The target is curlin from Roseobacteraceae, possibly a single domain of it.

Target sequence (residues written without a prefix): MKFFLSTIAITALTAGTALAGNVSIVDQLGLGNAQGTFQGGDGNLSLTGQVGIANGSLTIQDGFGNTSGTAQIGVGNMSVTDQWGTGNVAGTLQVGTNGHYSETNQAGHGNVSLTVQSDAYTPAHP

Starting antibody Fv (heavy chain H:, light chain L:, each numbered sequentially): VH: EVQLQQSGAELVKPGSSVKISCKTSGDALTRRLKNWVKQSHGKSLEWIGNIHPYDDFTRYNQKFKGKATLTVDKSSSTAYIQLNSLTSEDSAVYYCARFPPNNVTNYEDRRSYWGQGTTLTVSS VL: DIVMTQSPASLSASVGDTVTITCRASEFIDNYLTWYQQKQGGSPQLLVYAASNLADAVPSRFSGSGSGTQFSLKINRLQPEDFGTYYCQHRDSAILAFGGGTKLEIK

Backbone model:
Amino acid sequence: MKFFLSTIAITALTAGTALAGNVSIVDQLGLGNAQGTFQGGDGNLSLTGQVGIANGSLTIQDGFGNTSGTAQIGVGNMSVTDQWGTGNVAGTLQVGTNGHYSETNQAGHGNVSLTVQSDAYTPAHP
Amino acid sequence: EVQLQQSGAELVKPGSSVKISCKTSGDALTRRLKNWVKQSHGKSLEWIGNIHPYDDFTRYNQKFKGKATLTVDKSSSTAYIQLNSLTSEDSAVYYCARFPPNNVTNYEDRRSYWGQGTTLTVSS
Amino acid sequence: DIVMTQSPASLSASVGDTVTITCRASEFIDNYLTWYQQKQGGSPQLLVYAASNLADAVPSRFSGSGSGTQFSLKINRLQPEDFGTYYCQHRDSAILAFGGGTKLEIK
């Protein structure tokens, strides 16, 4: 399966510069990383950084003044962030090769979420 | 009221294909991952995969790669699973579902969102 | 892939008993674990999310606990309507998995 990497990234950047001030900044380094950013409304900010292999990110912002920051470092990490409303803030950091998953859905005003996932510990002891 | 409504039971021949639909009613589920689950008679649940309506991006359980194809029609809020090269081992109840996100932040995430199930019978 | 090991596979108990079902993840999953109940002839229903939080309309006799790799679902004062099968599921990886299920038979 392939992502529509370049089309999604270009659309988000163009929309942010041409209209009422939605901004999407995407930085991708590595192989097969994919992201999509969909912004409706005004004053929304999306920052996405992907370093590694096959990381996937989807950000949807619908409303006013919503902020999302997503950083994925490693292999197979997946993030979905959906903000519907005003002034919502979401930060997501995924580090590792175990393919972490995050889904954050904010609806309303002034909601704040921070998610951090890492491979720091293997707790299972047979 | 929010619901996932699946298409009806299917009786099909081995080697054929079938397409099961899952229609979302209600705004809360329109922009959410749709998951598909198989349950063989009297057996445990098996996750098949998921798809997001805003992205043609899918994830599959390795066991079901090549067997299942997930699609979505965003304009009708309908997700689909197509099952190919059917055998008797594919006879099961198939569910679509919205699972709770790992970061529950809103009221709708605290509720159960499963379709009613679609029984597939593959018989010679 | 993360494997979820659920025990016991089946359990018989009387109305009024307290029972505990366990679930173990093969990898650290923090608190990203859900519990579902499936009654005969029905679809699975959400009971517990994020390991310990009850879903809406779930009776307080249900409780979830655990983090990391070891999780439990406790049912106090069993009622006849609690008959069914219980599943755990992790929510930490892009490739999801259910536990094998625990069939609870009320005697």

All structures and binding effects here are computed estimates, and none has been tested by experiment.

Binding to the target under H:R31Y and H:Y54F is predicted to be severely impaired. In the parent, H:R31 in CDR-H1 forms salt bridges with target D62 and D82, while H:Y54 in CDR-H2 lies against F38, L58 and I60. The variant cannot be placed reliably on the target. Removing the charge that pairs with two aspartates seems more damaging than removing a hydroxyl, but the mutations are not separated. The starting design remains the parent.

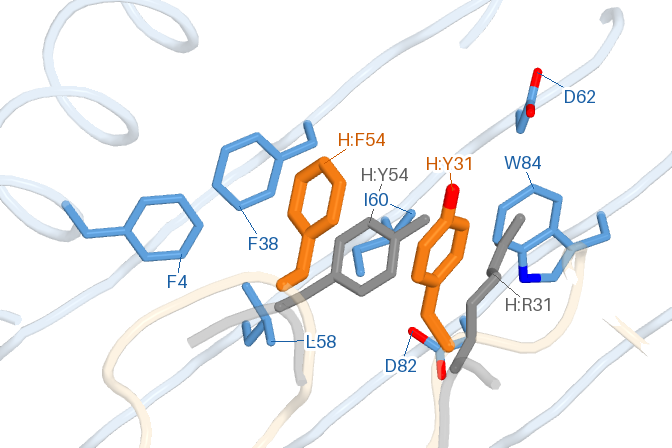
H:R31Y and H:Y54F near target F38, L58, I60, D62 and D82, with old side chains gray, new ones orange and target residues blue. Here and below, any dashes link polar atoms that lie close in one sampled model; the text follows the consensus of the predictions, so the two can differ.

H:P101Y with H:D109Y vs. the parent, in predicted binding: a large advantage to the parent. Both sit in CDR-H3, where H:P101 rests on target E103 and H:D109 grazes N105. No dependable binding mode emerges for the variant. Two bulky rings may crowd the loop, or it may need the proline's rigidity. Neither mutation is kept.

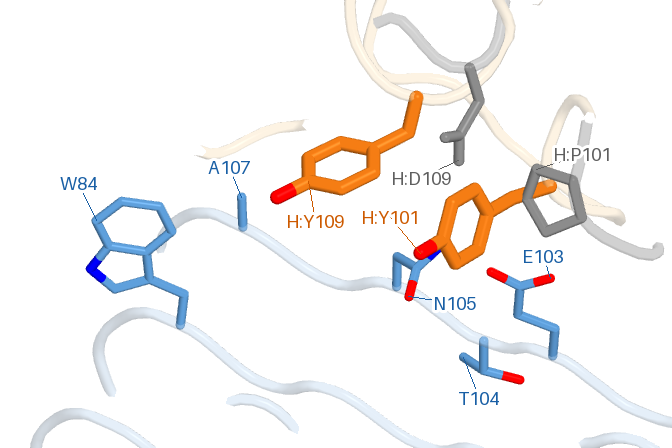
H:P101Y and H:D109Y laid onto the parent's pose, near target E103, T104 and N105.

Binding-wise, the H:V104T and L:R91N variant is predicted to be improved. In CDR-L3, L:R91 gives up a salt bridge with target E103, and the smaller asparagine settles against Y101. H:R98 now pairs with E103, so the glutamate still has a partner. In CDR-H3, H:T104 brushes N105, where the valine had no lasting contact.

Nearby, H:N102 gains a backbone hydrogen bond with E103 and H:P101 meets N105, while H:N103 loses hydrogen bonds to S102 and T104 and H:R32 leaves N105. The benefit may come from this rearrangement, though neither mutation can be credited alone. The variant becomes the parent.

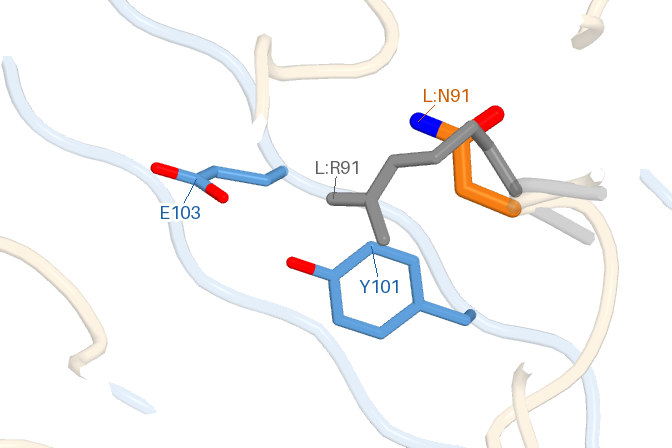
L:R91N beside target Y101 and E103.

If H:R32L with H:Y54G is tested, it is expected to come out far behind the parent. Leucine cannot replace the CDR-H1 salt bridge from H:R32 to target D82, and glycine leaves no side chain to cover F38, L58 and I60. Either loss could explain why the modeled complex becomes uncertain. The parent stays.

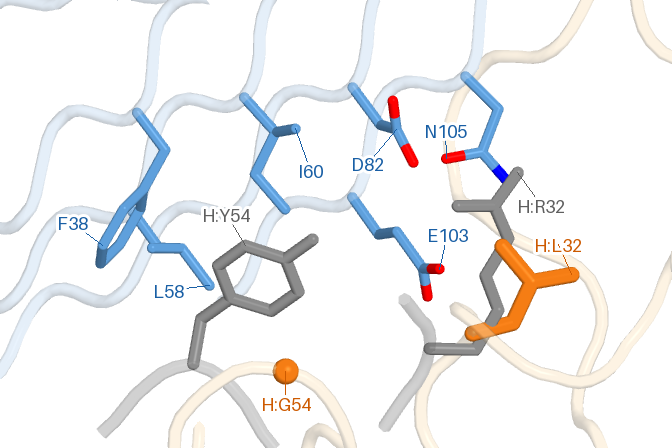
H:R32L and H:Y54G near target F38, L58, I60 and D82.

Under H:P101L and H:T104V, predicted binding is severely impaired. The proline sits against target E103 and N105, and the threonine only skims N105. The variant has no reliable placement. Since valine at H:104 was compatible with a defined complex in the starting design, suspicion falls on the proline, which may hold CDR-H3 in shape. Both mutations are dropped.

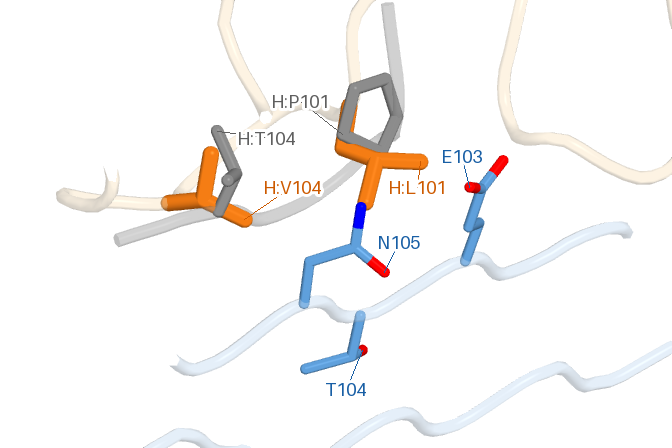
H:P101L and H:T104V laid onto the parent's pose, beside target E103, T104 and N105.

L:S93T vs. the parent, in predicted binding: a tie. Serine and threonine at this CDR-L3 position both make only glancing contact with target N98, G99, H100 and Y101. The added methyl appears to find nothing to fill, and serine is retained.

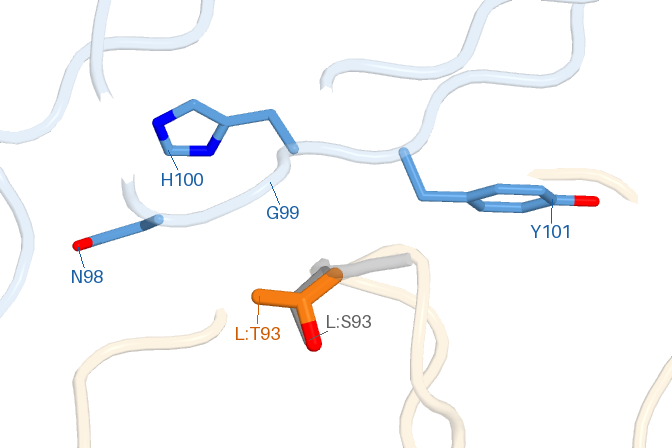
L:S93T alongside target N98, G99, H100 and Y101.

In binding terms, the H:N106D and L:D92Y variant is modeled as improved. H:106 in CDR-H3 leans on target A107 with either side chain. L:Y92 keeps the aspartate's backbone hydrogen bond with Y101, adds packing against H100 and Q117, and hydrogen bonds to Q117 through its own backbone. H:N102 stops packing against Y101. A broad ring covering more target surface is the likelier source of the gain, although the new charge at H:106 may contribute. Both mutations pass into the new parent.

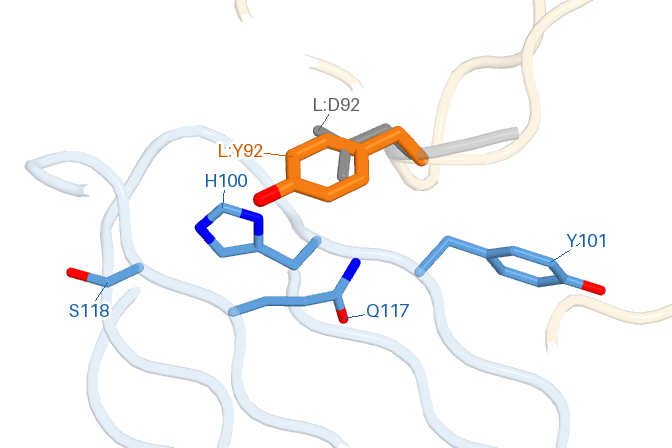
L:D92Y with target H100, Y101, Q117 and S118.

If L:I95P is tested, the prediction is that it should come out ahead of the parent. Neither residue at this CDR-L3 position holds a contact with the target, yet other residues adjust. H:N50 gains a hydrogen bond to Y101, H:N102 gains one to that residue's backbone, and H:L33 shifts from Y101 to E103. Proline restricts the backbone, so it may steady CDR-L3 in a shape that suits the site around Y101. The mutation is carried forward.

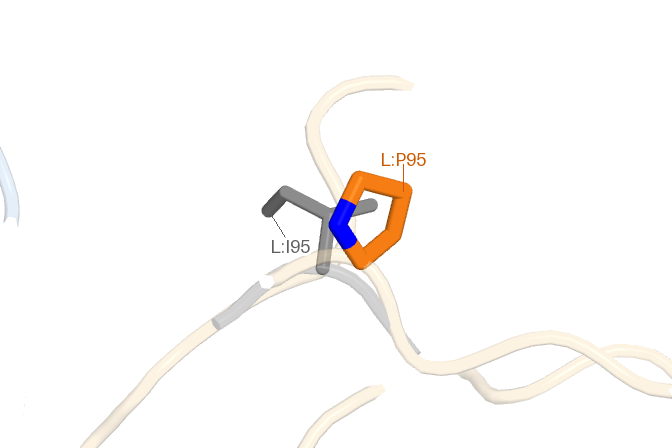
L:I95P, with no target residue close enough to be drawn.

Binding to the target under L:L96K is predicted to be impaired. The CDR-L3 leucine packs against target Y101, and lysine keeps that contact while adding a hydrogen bond. However, H:L33 loses M78 and the H:R98 salt bridge with E103 disappears. One hydrogen bond may not repay the cost of taking a charged amine out of water at a spot suited to leucine. The parent is unchanged.

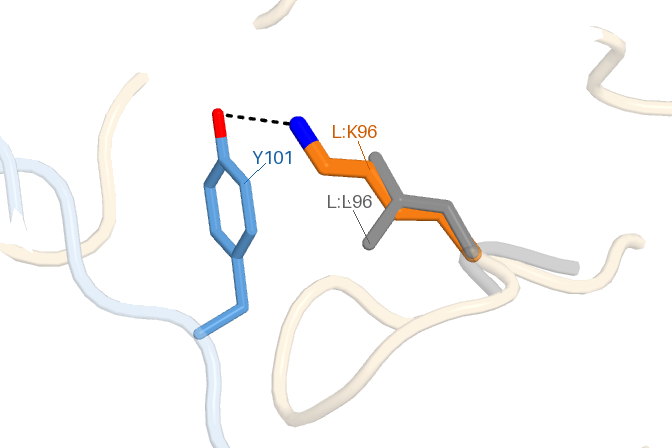
L:L96K next to target Y101.

H:Y54L vs. the parent, in computed binding: about even. Leucine covers target F38 and I60 as tyrosine does, suggesting that this patch needs nonpolar bulk more than a ring or hydroxyl. That points toward H:R31Y as the trouble in the earlier pair with H:Y54F. The H:R98 salt bridge and the packing of H:N103 on T104 are lost without evident cost. Tyrosine stays.

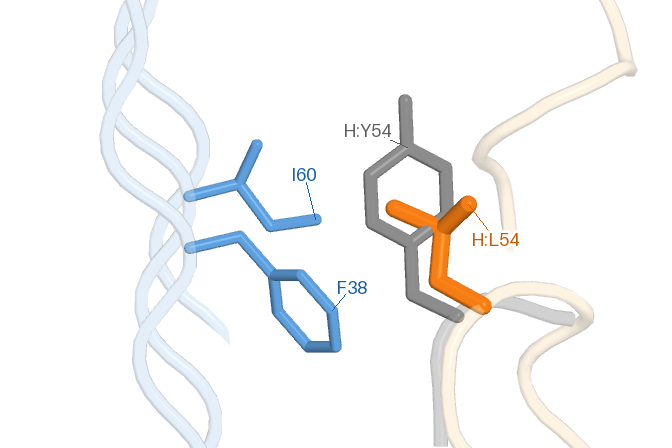
H:Y54L against target F38 and I60.

Binding-wise, the H:L29F variant is predicted to be essentially unchanged. This CDR-H1 position has no persistent target contact before or after. H:D55 picks up L58, and the H:R98 salt bridge with E103 again drops out, so that bridge seems dispensable here. The mutation is not adopted.

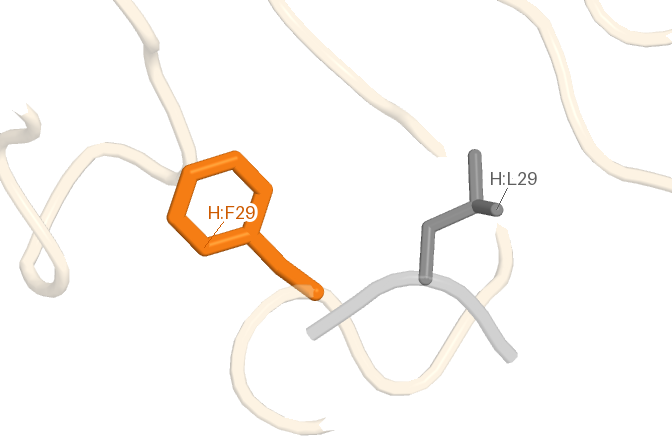
H:L29F, with no target residue within drawing range.

If H:D106G with L:Y32V is tested, it is expected to finish far behind the parent. Glycine gives up the packing on target A107 and only grazes N111, while valine in CDR-L1 no longer reaches Q117. H:T105 loses its hydrogen bond to the A107 backbone, H:D109 loses its bond to N105, and H:R98 leaves E103, though H:E108 gains contact with N105. Glycine may loosen CDR-H3 while the shorter valine uncovers Q117, but their shares are unknown. The parent stands.

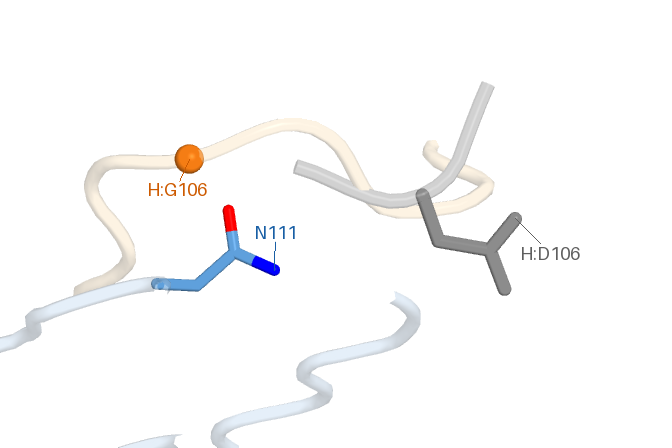
H:D106G near target N111, with the parent laid onto the variant's pose.

With H:F57H, binding is predicted to be preserved. The CDR-H2 phenylalanine spans target G56, S57, L58, M78 and V80, whereas histidine keeps only L58 and M78. H:D55 gains L58 and H:L33 loses E103. A smaller, more polar ring apparently suffices when it still covers the leucine and methionine. Phenylalanine is retained.

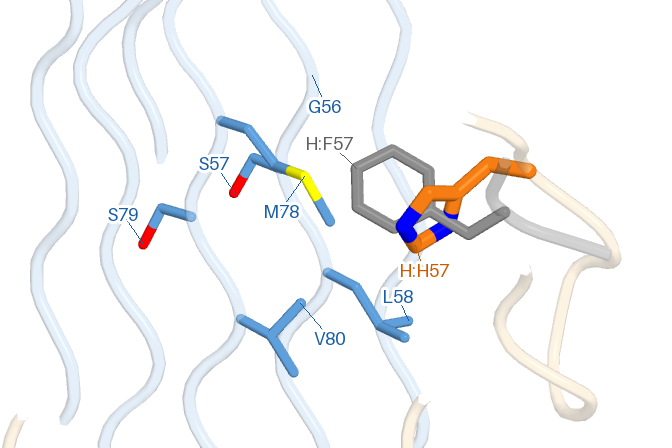
H:F57H over target G56, S57, L58, M78 and V80.

L:N91K with L:Y92I vs. the parent, in predicted binding: advantage to the parent. Lysine makes only marginal contact with target Y101, where asparagine packs. Isoleucine keeps the backbone bond with Y101 but loses the tyrosine's packing on H100 and Q117 and the hydrogen bonds to Q117 and the S118 backbone. H:N102 also loses its bond to the Y101 backbone. The mutations roughly undo two earlier gains in contact, and either could be responsible. Neither is kept.

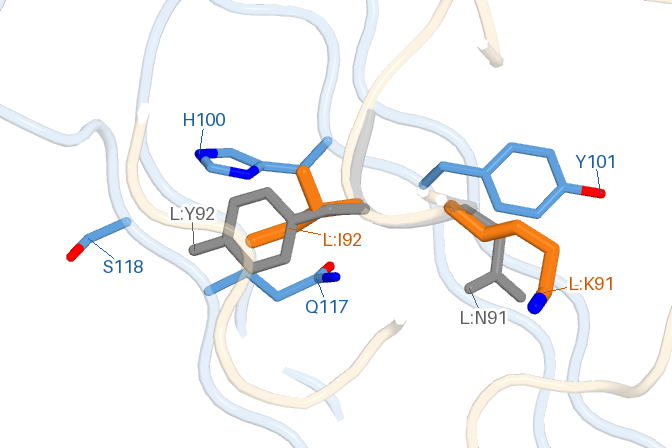
L:N91K and L:Y92I near target H100, Y101, Q117 and S118.

As for binding, the H:R59F and H:N102R variant is modeled as impaired. In CDR-H2, phenylalanine keeps the contact with target M78 but cannot make arginine's hydrogen bond to the G76 backbone. In CDR-H3, H:N102 bonds to the backbone of Y101 and E103 and packs on S102, whereas arginine merely brushes E103. H:N103 loses its backbone pairing with E103, H:L33 leaves E103, and H:P101 leaves N105. A short amide probably fits this strand better than a long cation, even beside a glutamate, though H:R59F may share the cost. The parent is retained.

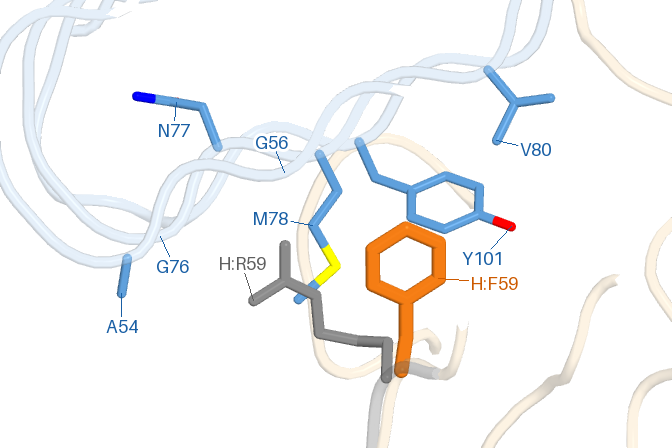
H:R59F near target G76, N77 and M78.

If H:N102V with L:Y92T is tested, predictions say it should come out behind the parent. Valine has no side-chain hydrogen bonding groups and loses all stable contact with the target. Threonine keeps only the backbone bond with Y101, leaving H100, Q117 and S118. L:N91 also loses Y101, and a new contact between L:F28 and P123 evidently does not compensate. Both positions lose contacts, so the decline cannot be assigned to one. The variant is set aside.

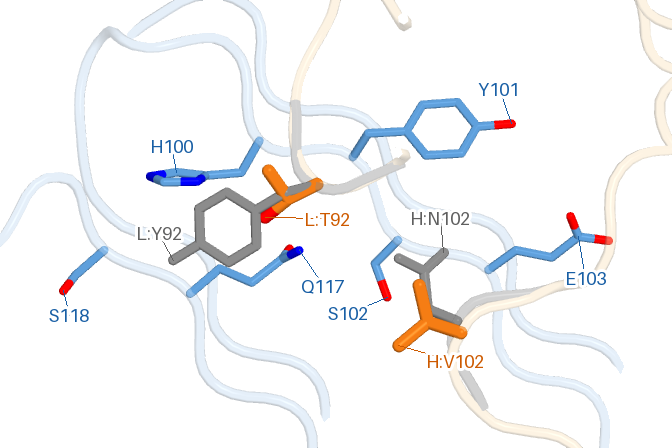
H:N102V and L:Y92T near target H100, Y101, S102, E103, Q117 and S118.

The best design overall carries H:V104T, H:N106D, L:R91N, L:D92Y and L:I95P. It is predicted to bind far better than the starting design, with a confidently modeled interface.

Final sequence: VH: EVQLQQSGAELVKPGSSVKISCKTSGDALTRRLKNWVKQSHGKSLEWIGNIHPYDDFTRYNQKFKGKATLTVDKSSSTAYIQLNSLTSEDSAVYYCARFPPNNTTDYEDRRSYWGQGTTLTVSS VL: DIVMTQSPASLSASVGDTVTITCRASEFIDNYLTWYQQKQGGSPQLLVYAASNLADAVPSRFSGSGSGTQFSLKINRLQPEDFGTYYCQHNYSAPLAFGGGTKLEIK

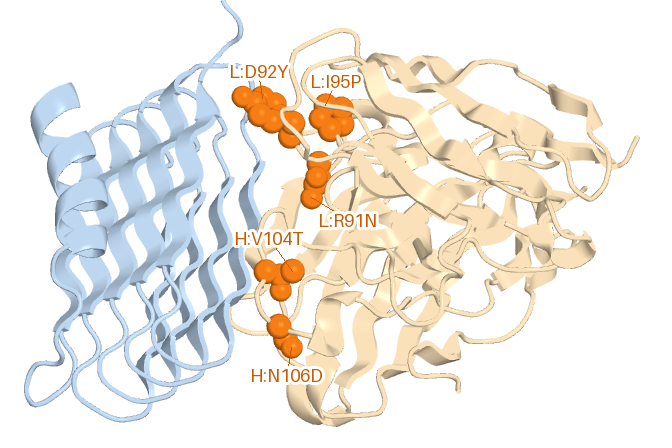
The whole final complex, with the target pale blue, the binder pale orange and side chains that differ from the start as orange spheres.

The predictions favor a binder that follows the target strand from Y101 to A107 with backbone hydrogen bonds. CDR-H3 supplies these through H:N102, H:N103 and H:T105, apparently helped by proline at H:101 and a short amide at H:102. Around target Y101, they favor neutral side chains, with asparagine at L:91 and leucine at L:96, plus a proline at L:95 that seems to act through loop shape. Tyrosines at L:92 and L:32 cover Q117, and the former also reaches H100.

Elsewhere, the models favor arginines at H:31 and H:32 against the acidic D62 and D82 patch, nonpolar bulk at H:54 over F38 and I60, and a ring at H:57 over L58 and M78. Leucine at H:54 and histidine at H:57 are tolerated. The predictions argue against lysine beside Y101, removing the CDR-H1 charges, replacing H:P101 or H:N102, shrinking the light-chain tyrosines, and putting glycine at contact positions. Of these cautions, only L:L96K rests on a single mutation, and the others are inferred from pairs.